# Mutating an antibody Fv against a YCII-related protein

The target is a YCII-related domain-containing protein from Cyanophyceae.

Target sequence: MAWFVKLEEGIVTKARFDAVVPEHLAWLAQLERQGHRPVSGYWADRRGCNGDGAGGMLLFWADSWEEADALVRQDPLIRHGCVRWTLHAWTTVFGSPGAH

Starting Fv, with heavy chain (HC) and light chain (LC) each numbered sequentially: VH: DVQLQESGPSLVKPSQTLSLTCSVTGDSVEFGYWSWIRKFPGNRLEYMGYVYYDGSTGYNPSLKSRISITRDTSKNQYYLDLNSVTTEDTATYYCANSSETYWGQGTLVTVSA VL: DIVLTQSPATLSVTPGNSVSLSCRASQSVSFSLHWYQQKSHESPRLLIKYSDTLESGIPSRFRGRGRGTRFRLSINSVETEDFGMYFCQQLFSRIPTFGGGTKLEIK

A model of the two together, with the target as the first chain:
């Protein structure tokens, strides 16, 4: 079991990206109900974005790399081709994920 | 709304190539996954494969040597080619979008001498 | 490949009664499991995605649950329009697989 980080960058128009967002939020709600403790956001300043949509990060808990990879591939943003993305197993050096 | 429609021959002879077209309206085949799924007599469903937005494909291992899925973004269509068919390939063929919320009506293809 | 085993193969029910359909995976699929309904001469219709999330426009009498290897679809107070085939599908692997289906028929 470990924390995983998905980094993403939008590669479609804002309109196409925004059309998928409701389904993406429903998927995040599912991750939360299933105990994956998702923390999701996008870059507020939009710096570092290469596409028309914003880039962002999802931090979540999973049993293994295999589970983490399978879960993120079901993300509607990924299924619809809205983002370029990478996935990393994350080892905490300082602090706690999900601090208020 | 997204609409998908299969077209192609309803009868194919053994050893020939089965070629089907999926015509898409309401969305672009440049984005997401675009899938082919078939239903055999006896109600068994088989996921055949997909073409992804970047042109990459994924195929069911049972079909990998015989299947090809391609697309034409200018026509907003994607295609199934299944080589060397046998009577075991008789099925109703469906195309479906990424979320599998929208399916075509299905087309029955019979493989018979 | 991940094999999905649906049971029972056929389920006979009087309208108004409740039923539960089973889907078992040969290995864990986490919550990456969908349920479809298919009536005669129709395309499959998505009912439940991600084990328990009701698809838009699907009646609330349908309910999904499960995680890992054991999943169930429940229909509370079956209506006459509910008869037909029900399939589970896992999306954990890159190539999805379907269960063999359960036929829901009038008793």

Nothing here was measured experimentally: all structures and binding effects are computational predictions.

## Round 1: HC Ser98 to leucine, LC Phe92 to tyrosine

With leucine in place of HC Ser98 and tyrosine in place of LC Phe92, both in third CDR loops, predicted affinity is far lower. Originally, the serine's backbone hydrogen-bonds to the target's Arg79, and the phenylalanine lies against helical Glu66, Glu67 and Ala70. The mutant cannot be placed reliably on the target, so neither change can be singled out. The starting Fv remains the working design.

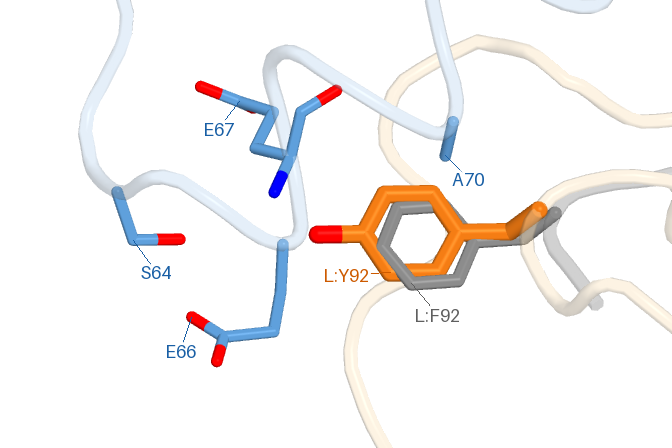
Tyrosine (orange) in place of LC Phe92 (gray), with target residues Glu66, Glu67 and Ala70 in blue. Throughout, dashed lines are the polar contacts of just the one model drawn; the description keeps to bonds found in a majority of the models.

## Round 2: HC Phe31 to leucine, HC Tyr33 to phenylalanine

Leucine in place of HC Phe31 and phenylalanine in place of HC Tyr33, both in CDR-H1, are together predicted to be harmful. The leucine still meets the target's Arg16 but loses Val12. HC Phe33 rests on Arg79 as the tyrosine did, without the backbone hydrogen bond to it. Either loss could matter, and both mutations are dropped.

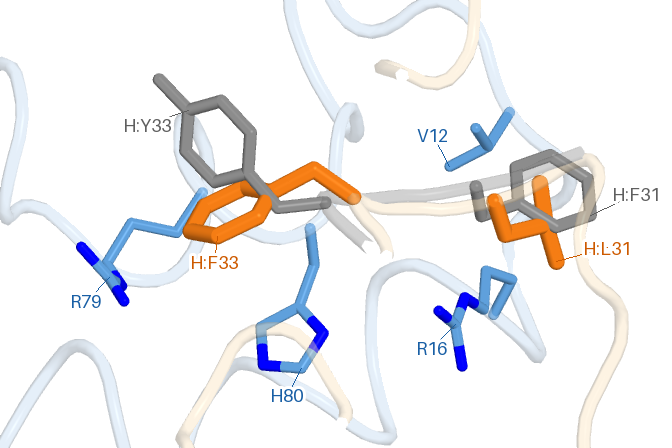
Leucine in place of HC Phe31 and phenylalanine in place of HC Tyr33, with the target's Val12, Arg16 and Arg79.

## Round 3: LC Gln27 to lysine, LC Lys49 to tyrosine

Putting lysine in place of LC Gln27 and tyrosine in place of LC Lys49 sends computed binding sharply down. The CDR-L1 glutamine only grazes the target's Glu66, whereas the framework lysine forms a salt bridge with Glu23. Removing that charge is the likelier cause, but the mutant has no dependable bound structure to examine. Neither is kept.

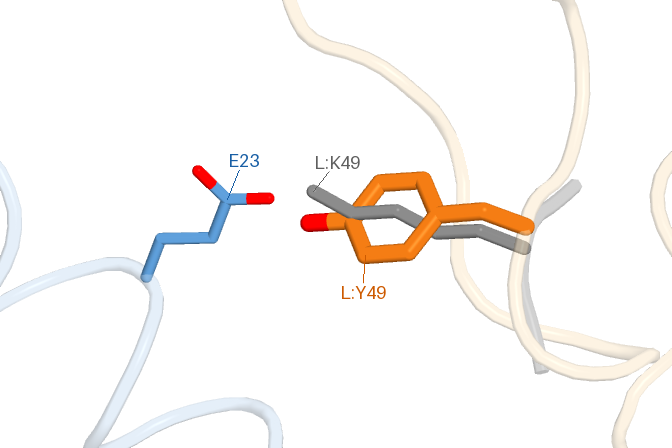
Tyrosine in place of LC Lys49, with the target's Glu23.

## Round 4: HC Ser28 to leucine

Leucine in place of HC Ser28, in CDR-H1, is predicted to be harmless. The serine just brushes the target's Arg16, and the leucine finds no lasting contact, as suits a position on the rim. HC Tyr33 loses its backbone bond to Arg79 at no evident cost. The serine stays.

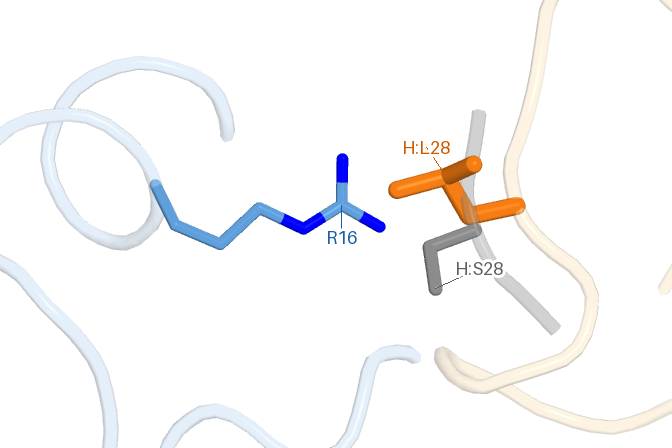
Leucine in place of HC Ser28, with the target's Arg16.

## Round 5: HC Ser99 to aspartate, LC Tyr50 to threonine

Predicted affinity is higher with aspartate in place of HC Ser99 and threonine in place of LC Tyr50. In CDR-H3, the serine had only glancing contacts; the aspartate hydrogen-bonds to the target's His80, though it sits near the like-charged Glu23.

In CDR-L2, the tyrosine covered the target's Trp27 and Gln30 and bonded to the Gln74 backbone. Threonine gives that up, keeps the backbone bond to Gln30 and adds a side-chain one, while LC Thr53 loses its bonds to Gln30 and Arg33. A small hydroxyl-bearing residue may suit the Gln30 amide, but the credit belongs to the pair. Both enter the working design.

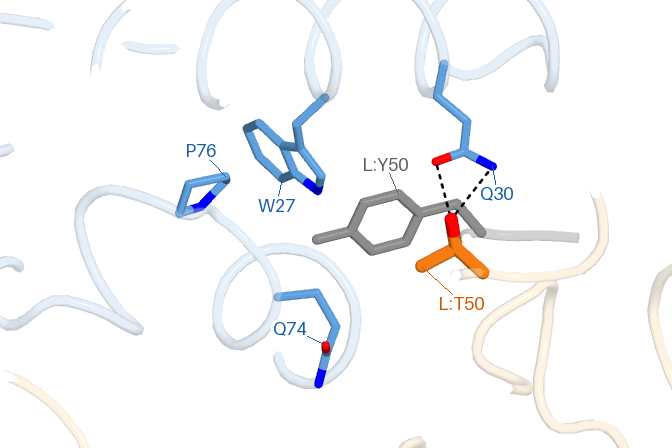
Threonine in place of LC Tyr50, with the target's Trp27, Gln30 and Gln74.

## Round 6: HC Tyr53 to phenylalanine

Phenylalanine in place of HC Tyr53, in CDR-H2, leaves computed binding about level. Either ring sits against the target's loop residues Ile11 and Gly81, so the hydroxyl seems dispensable. HC Ser98 loses a bond to the Arg79 backbone. The mutation is not carried forward.

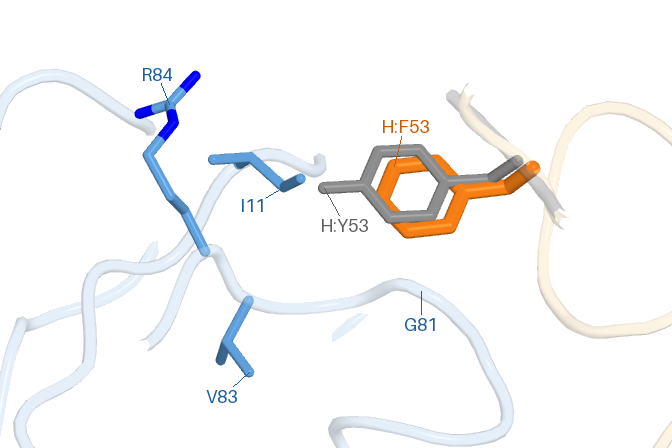
Phenylalanine in place of HC Tyr53, with the target's Ile11 and Gly81.

## Round 7: HC Phe31 to tryptophan, HC Asp99 to glutamine

Tryptophan in place of HC Phe31, combined with glutamine in place of HC Asp99, is predicted to be very harmful. The glutamine looks comfortable, removing the charge repulsion and hydrogen-bonding to the target's Glu23 and His80. The tryptophan keeps Arg16 but loses Val12, as leucine did. That makes it the stronger suspect, although neither mutation is tested alone. Both are discarded.

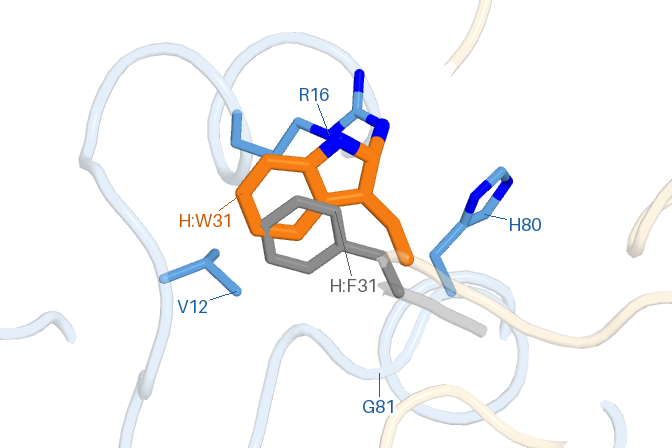
Tryptophan in place of HC Phe31, with the target's Val12 and Arg16.

## Round 8: HC Phe31 and LC Phe31 to tyrosine

Computed binding goes down steeply with tyrosine in place of both HC Phe31 and LC Phe31. The HC ring still contacts the target's Val12 and Arg16. The LC ring, in CDR-L1, previously lay across helical Gln30, Leu31, Gln34 and Leu71, and now retains only Gln34. LC Thr50 loses its backbone bond to Gln30, and LC Asp52 lets go of Gln30 and Arg33. Perhaps a hydroxyl fits poorly beside the target's leucines and shifts this region. Both phenylalanines stay.

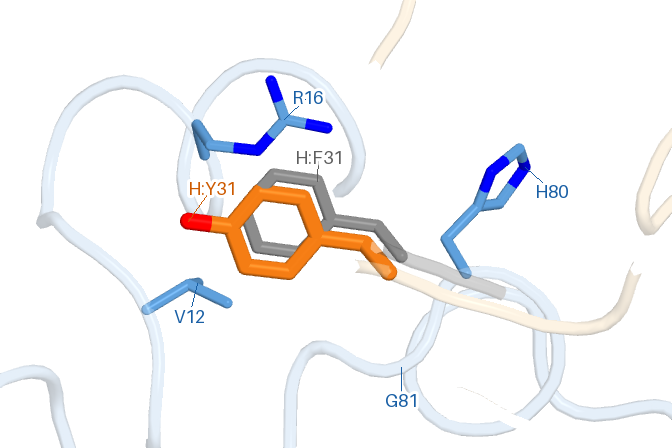
Tyrosine in place of HC Phe31, with the target's Val12 and Arg16.

## Round 9: HC Tyr53 to arginine

Arginine in place of HC Tyr53 gives a much lower predicted affinity. It preserves the contacts with the target's Ile11 and Gly81 and adds a hydrogen bond to the Gly81 backbone, so the local picture does not explain the result. Elsewhere, LC Phe31 comes away from Gln30, Leu31 and Leu71, suggesting that the long, charged side chain alters how the Fv sits. It is not retained.

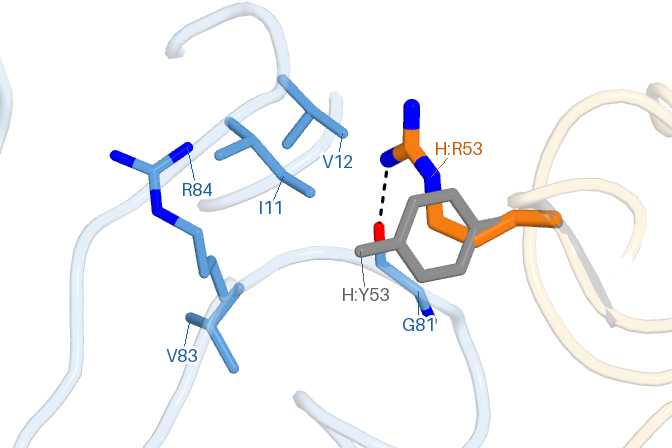
Arginine in place of HC Tyr53, with the target's Ile11 and Gly81.

## Round 10: LC Phe92 to isoleucine

Isoleucine in place of LC Phe92 is predicted to be severely harmful. As in round 1, which also changed this residue, the complex cannot be modelled with confidence. The flat ring may cover the target's Glu66, Glu67 and Ala70 in a way a shorter, branched side chain cannot. The working design keeps phenylalanine.

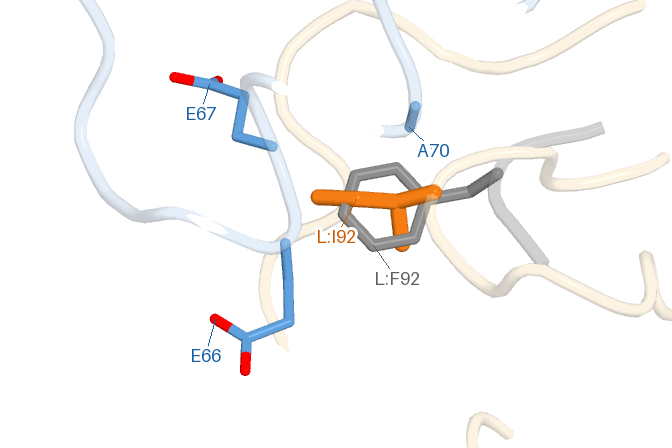
Isoleucine in place of LC Phe92, with the target's Glu66, Glu67 and Ala70.

## Round 11: HC Tyr53 to asparagine

With asparagine in place of HC Tyr53, computed binding goes up. The amide gives up the target's Ile11 but stays against Gly81 and hydrogen-bonds to its backbone. HC Tyr52 also settles onto Gly81, while HC Gly32 loses its backbone bond to His80. Arginine also bonded to Gly81, so the advantage probably lies in doing so with a compact, neutral side chain. Asparagine joins the working design.

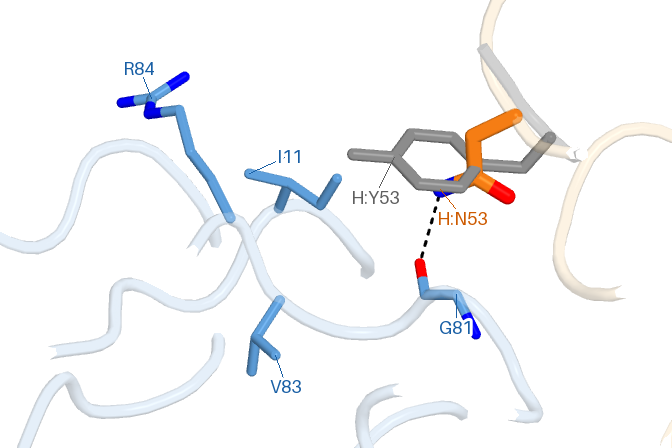
Asparagine in place of HC Tyr53, with the target's Ile11 and Gly81.

## Round 12: LC Ser30 to alanine, LC Phe31 to tyrosine

Alanine in place of LC Ser30 and tyrosine in place of LC Phe31, neighbors in CDR-L1, lower the predicted affinity. Alanine touches the target's Glu67 but cannot make the serine's hydrogen bond to it. The tyrosine again holds only Gln34, and the surrounding bonds to Gln30 and Gln34 are reshuffled. The repeat points toward the tyrosine, though alanine may contribute. Neither goes forward.

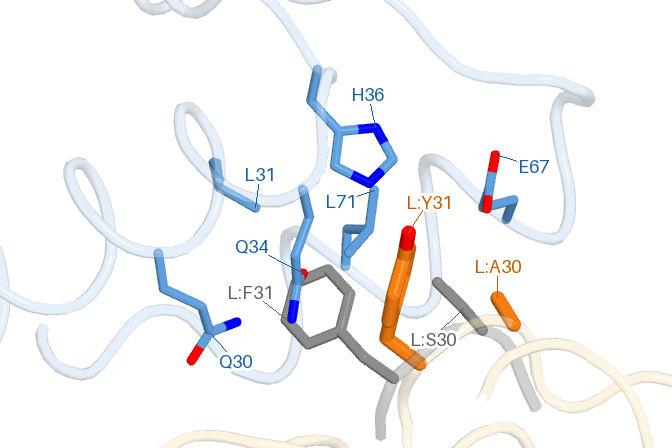
Alanine in place of LC Ser30 and tyrosine in place of LC Phe31, with the target's Leu31, Gln34, Glu67 and Leu71.

## Round 13: LC Phe31 to lysine

Lysine in place of LC Phe31 brings computed binding down a long way. Like tyrosine, it keeps the target's Gln34 and loses Gln30, Leu31 and Leu71, and the CDR-L2 bonds lost in round 8 disappear again. Some new packing elsewhere does not compensate. This leucine-lined patch appears to prefer a wholly nonpolar side chain, and phenylalanine stays.

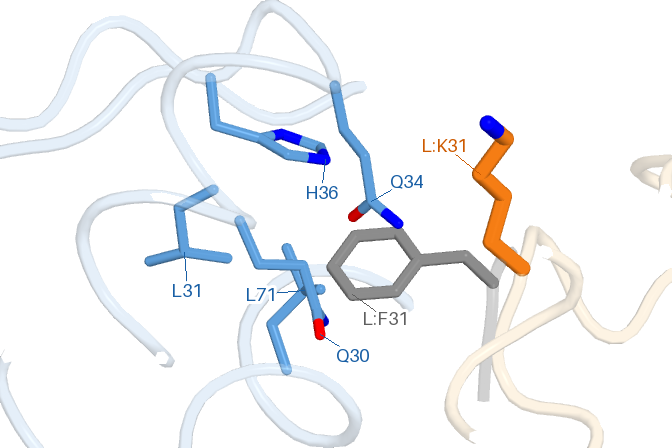
Lysine in place of LC Phe31, with the target's Gln30, Leu31, Gln34 and Leu71.

## Round 14: LC Ser32 to leucine

Leucine in place of LC Ser32, in CDR-L1, is predicted to be helpful. The serine hardly reaches the target's Ala70, Leu71 and Gln74, whereas leucine nestles against them. It plausibly fills a gap over this largely nonpolar helix face, extending the patch covered by LC Phe31. The working design takes it on.

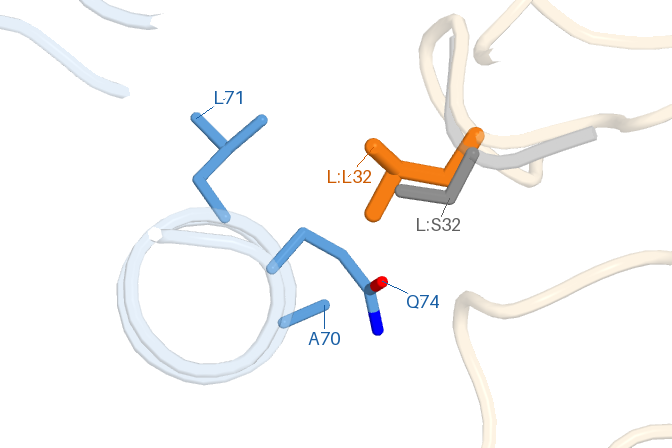
Leucine in place of LC Ser32, with the target's Ala70, Leu71 and Gln74.

## Round 15: LC Leu32 to phenylalanine

Predicted affinity is lower with phenylalanine in place of LC Leu32. The ring meets the same target residues, Ala70, Leu71 and Gln74, but LC Phe31 loses touch with the target's Leu31. The extra bulk probably crowds its neighbor, and leucine is retained.

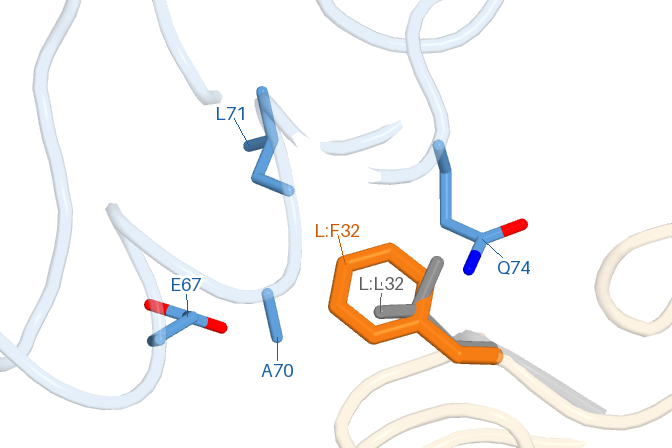
Phenylalanine in place of LC Leu32, with the target's Ala70, Leu71 and Gln74.

## Round 16: HC Asp99 to glutamate

Glutamate in place of HC Asp99 makes little difference to computed binding. By now the aspartate no longer bonds to the target's His80. The longer glutamate restores that bond and leans on Arg79 and His80, yet remains near the negative Glu23. The added contacts bring no clear benefit, so aspartate stays.

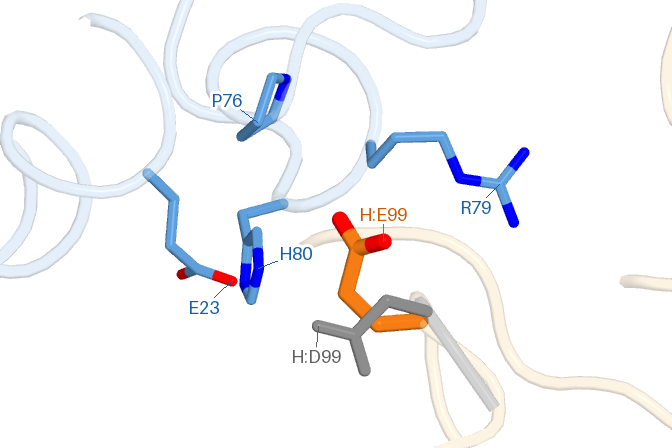
Glutamate in place of HC Asp99, with the target's Glu23, Arg79 and His80.

## Round 17: LC Thr50 to arginine, LC Asp52 to glycine

Arginine in place of LC Thr50 and glycine in place of LC Asp52, both in CDR-L2, are predicted to be harmless together. Arginine preserves the hydrogen bonding to the target's Gln30 and adds packing there and on Trp27. Glycine forfeits the aspartate's bond to Gln30 and salt bridge to Arg33, while LC Thr53 regains Gln30. Gains and losses may cancel. The working design is unchanged.

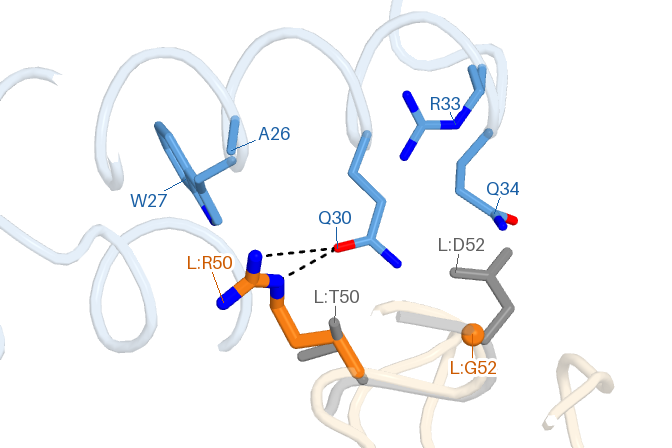
Arginine in place of LC Thr50 and glycine in place of LC Asp52, with the target's Trp27, Gln30 and Arg33.

## Round 18: HC Ser98 to leucine

Leucine in place of HC Ser98, this time alone, leaves predicted affinity essentially unchanged. The serine's bonds to the target's Arg79 vanish, as does the backbone bond from HC Tyr33, and leucine makes no persistent contact. The loop seems to compensate: HC Asp99 moves away from Glu23 to form a salt bridge with Arg79, and HC Glu100 bonds to His80. This implicates LC Tyr92 in round 1, although the background has since changed. The serine stays.

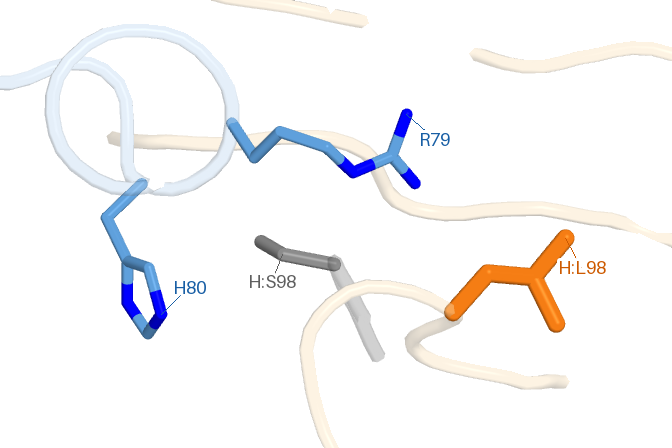
Leucine in place of HC Ser98, with the target's Arg79 and His80.

## The final design

The best design is the one from round 14, carrying HC Asn53, HC Asp99, LC Leu32 and LC Thr50. Its interface is modelled confidently, and its predicted affinity is far higher than that of the starting Fv.

Final sequence: VH: DVQLQESGPSLVKPSQTLSLTCSVTGDSVEFGYWSWIRKFPGNRLEYMGYVYNDGSTGYNPSLKSRISITRDTSKNQYYLDLNSVTTEDTATYYCANSDETYWGQGTLVTVSA VL: DIVLTQSPATLSVTPGNSVSLSCRASQSVSFLLHWYQQKSHESPRLLIKTSDTLESGIPSRFRGRGRGTRFRLSINSVETEDFGMYFCQQLFSRIPTFGGGTKLEIK

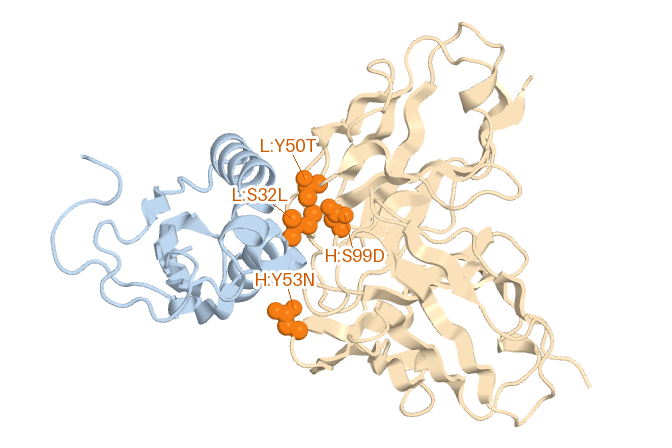
The final complex, with the target pale blue, the binder pale orange and side chains that differ from the start as orange spheres.

## What this target wants from a binder

The predictions favor well-fitted nonpolar side chains on the target's helices: LC Phe31 against Leu31 and Leu71, LC Leu32 over Ala70, Leu71 and Gln74, and LC Phe92 across Glu66, Glu67 and Ala70. They disfavor polar groups at LC position 31, a bulky ring at LC position 32 and replacement of LC Phe92.

At the target's Gly81, they favor a compact, neutral hydrogen-bonding residue, HC Asn53, over an aromatic ring and especially over arginine. On evidence from paired mutations only, they also favor keeping HC Phe31 on Val12 and Arg16, and positive LC Lys49 opposite Glu23.

The polar contacts around the target's Gln30, Arg79 and His80 look more adaptable. LC Thr50 and HC Asp99 are favored as a pair, but some alternatives there and at HC position 98 are tolerated. An extra hydrogen bond is not reliably rewarded in these predictions, and mutations that loosen LC Phe31 from the target's leucines, even from a distance, are best avoided.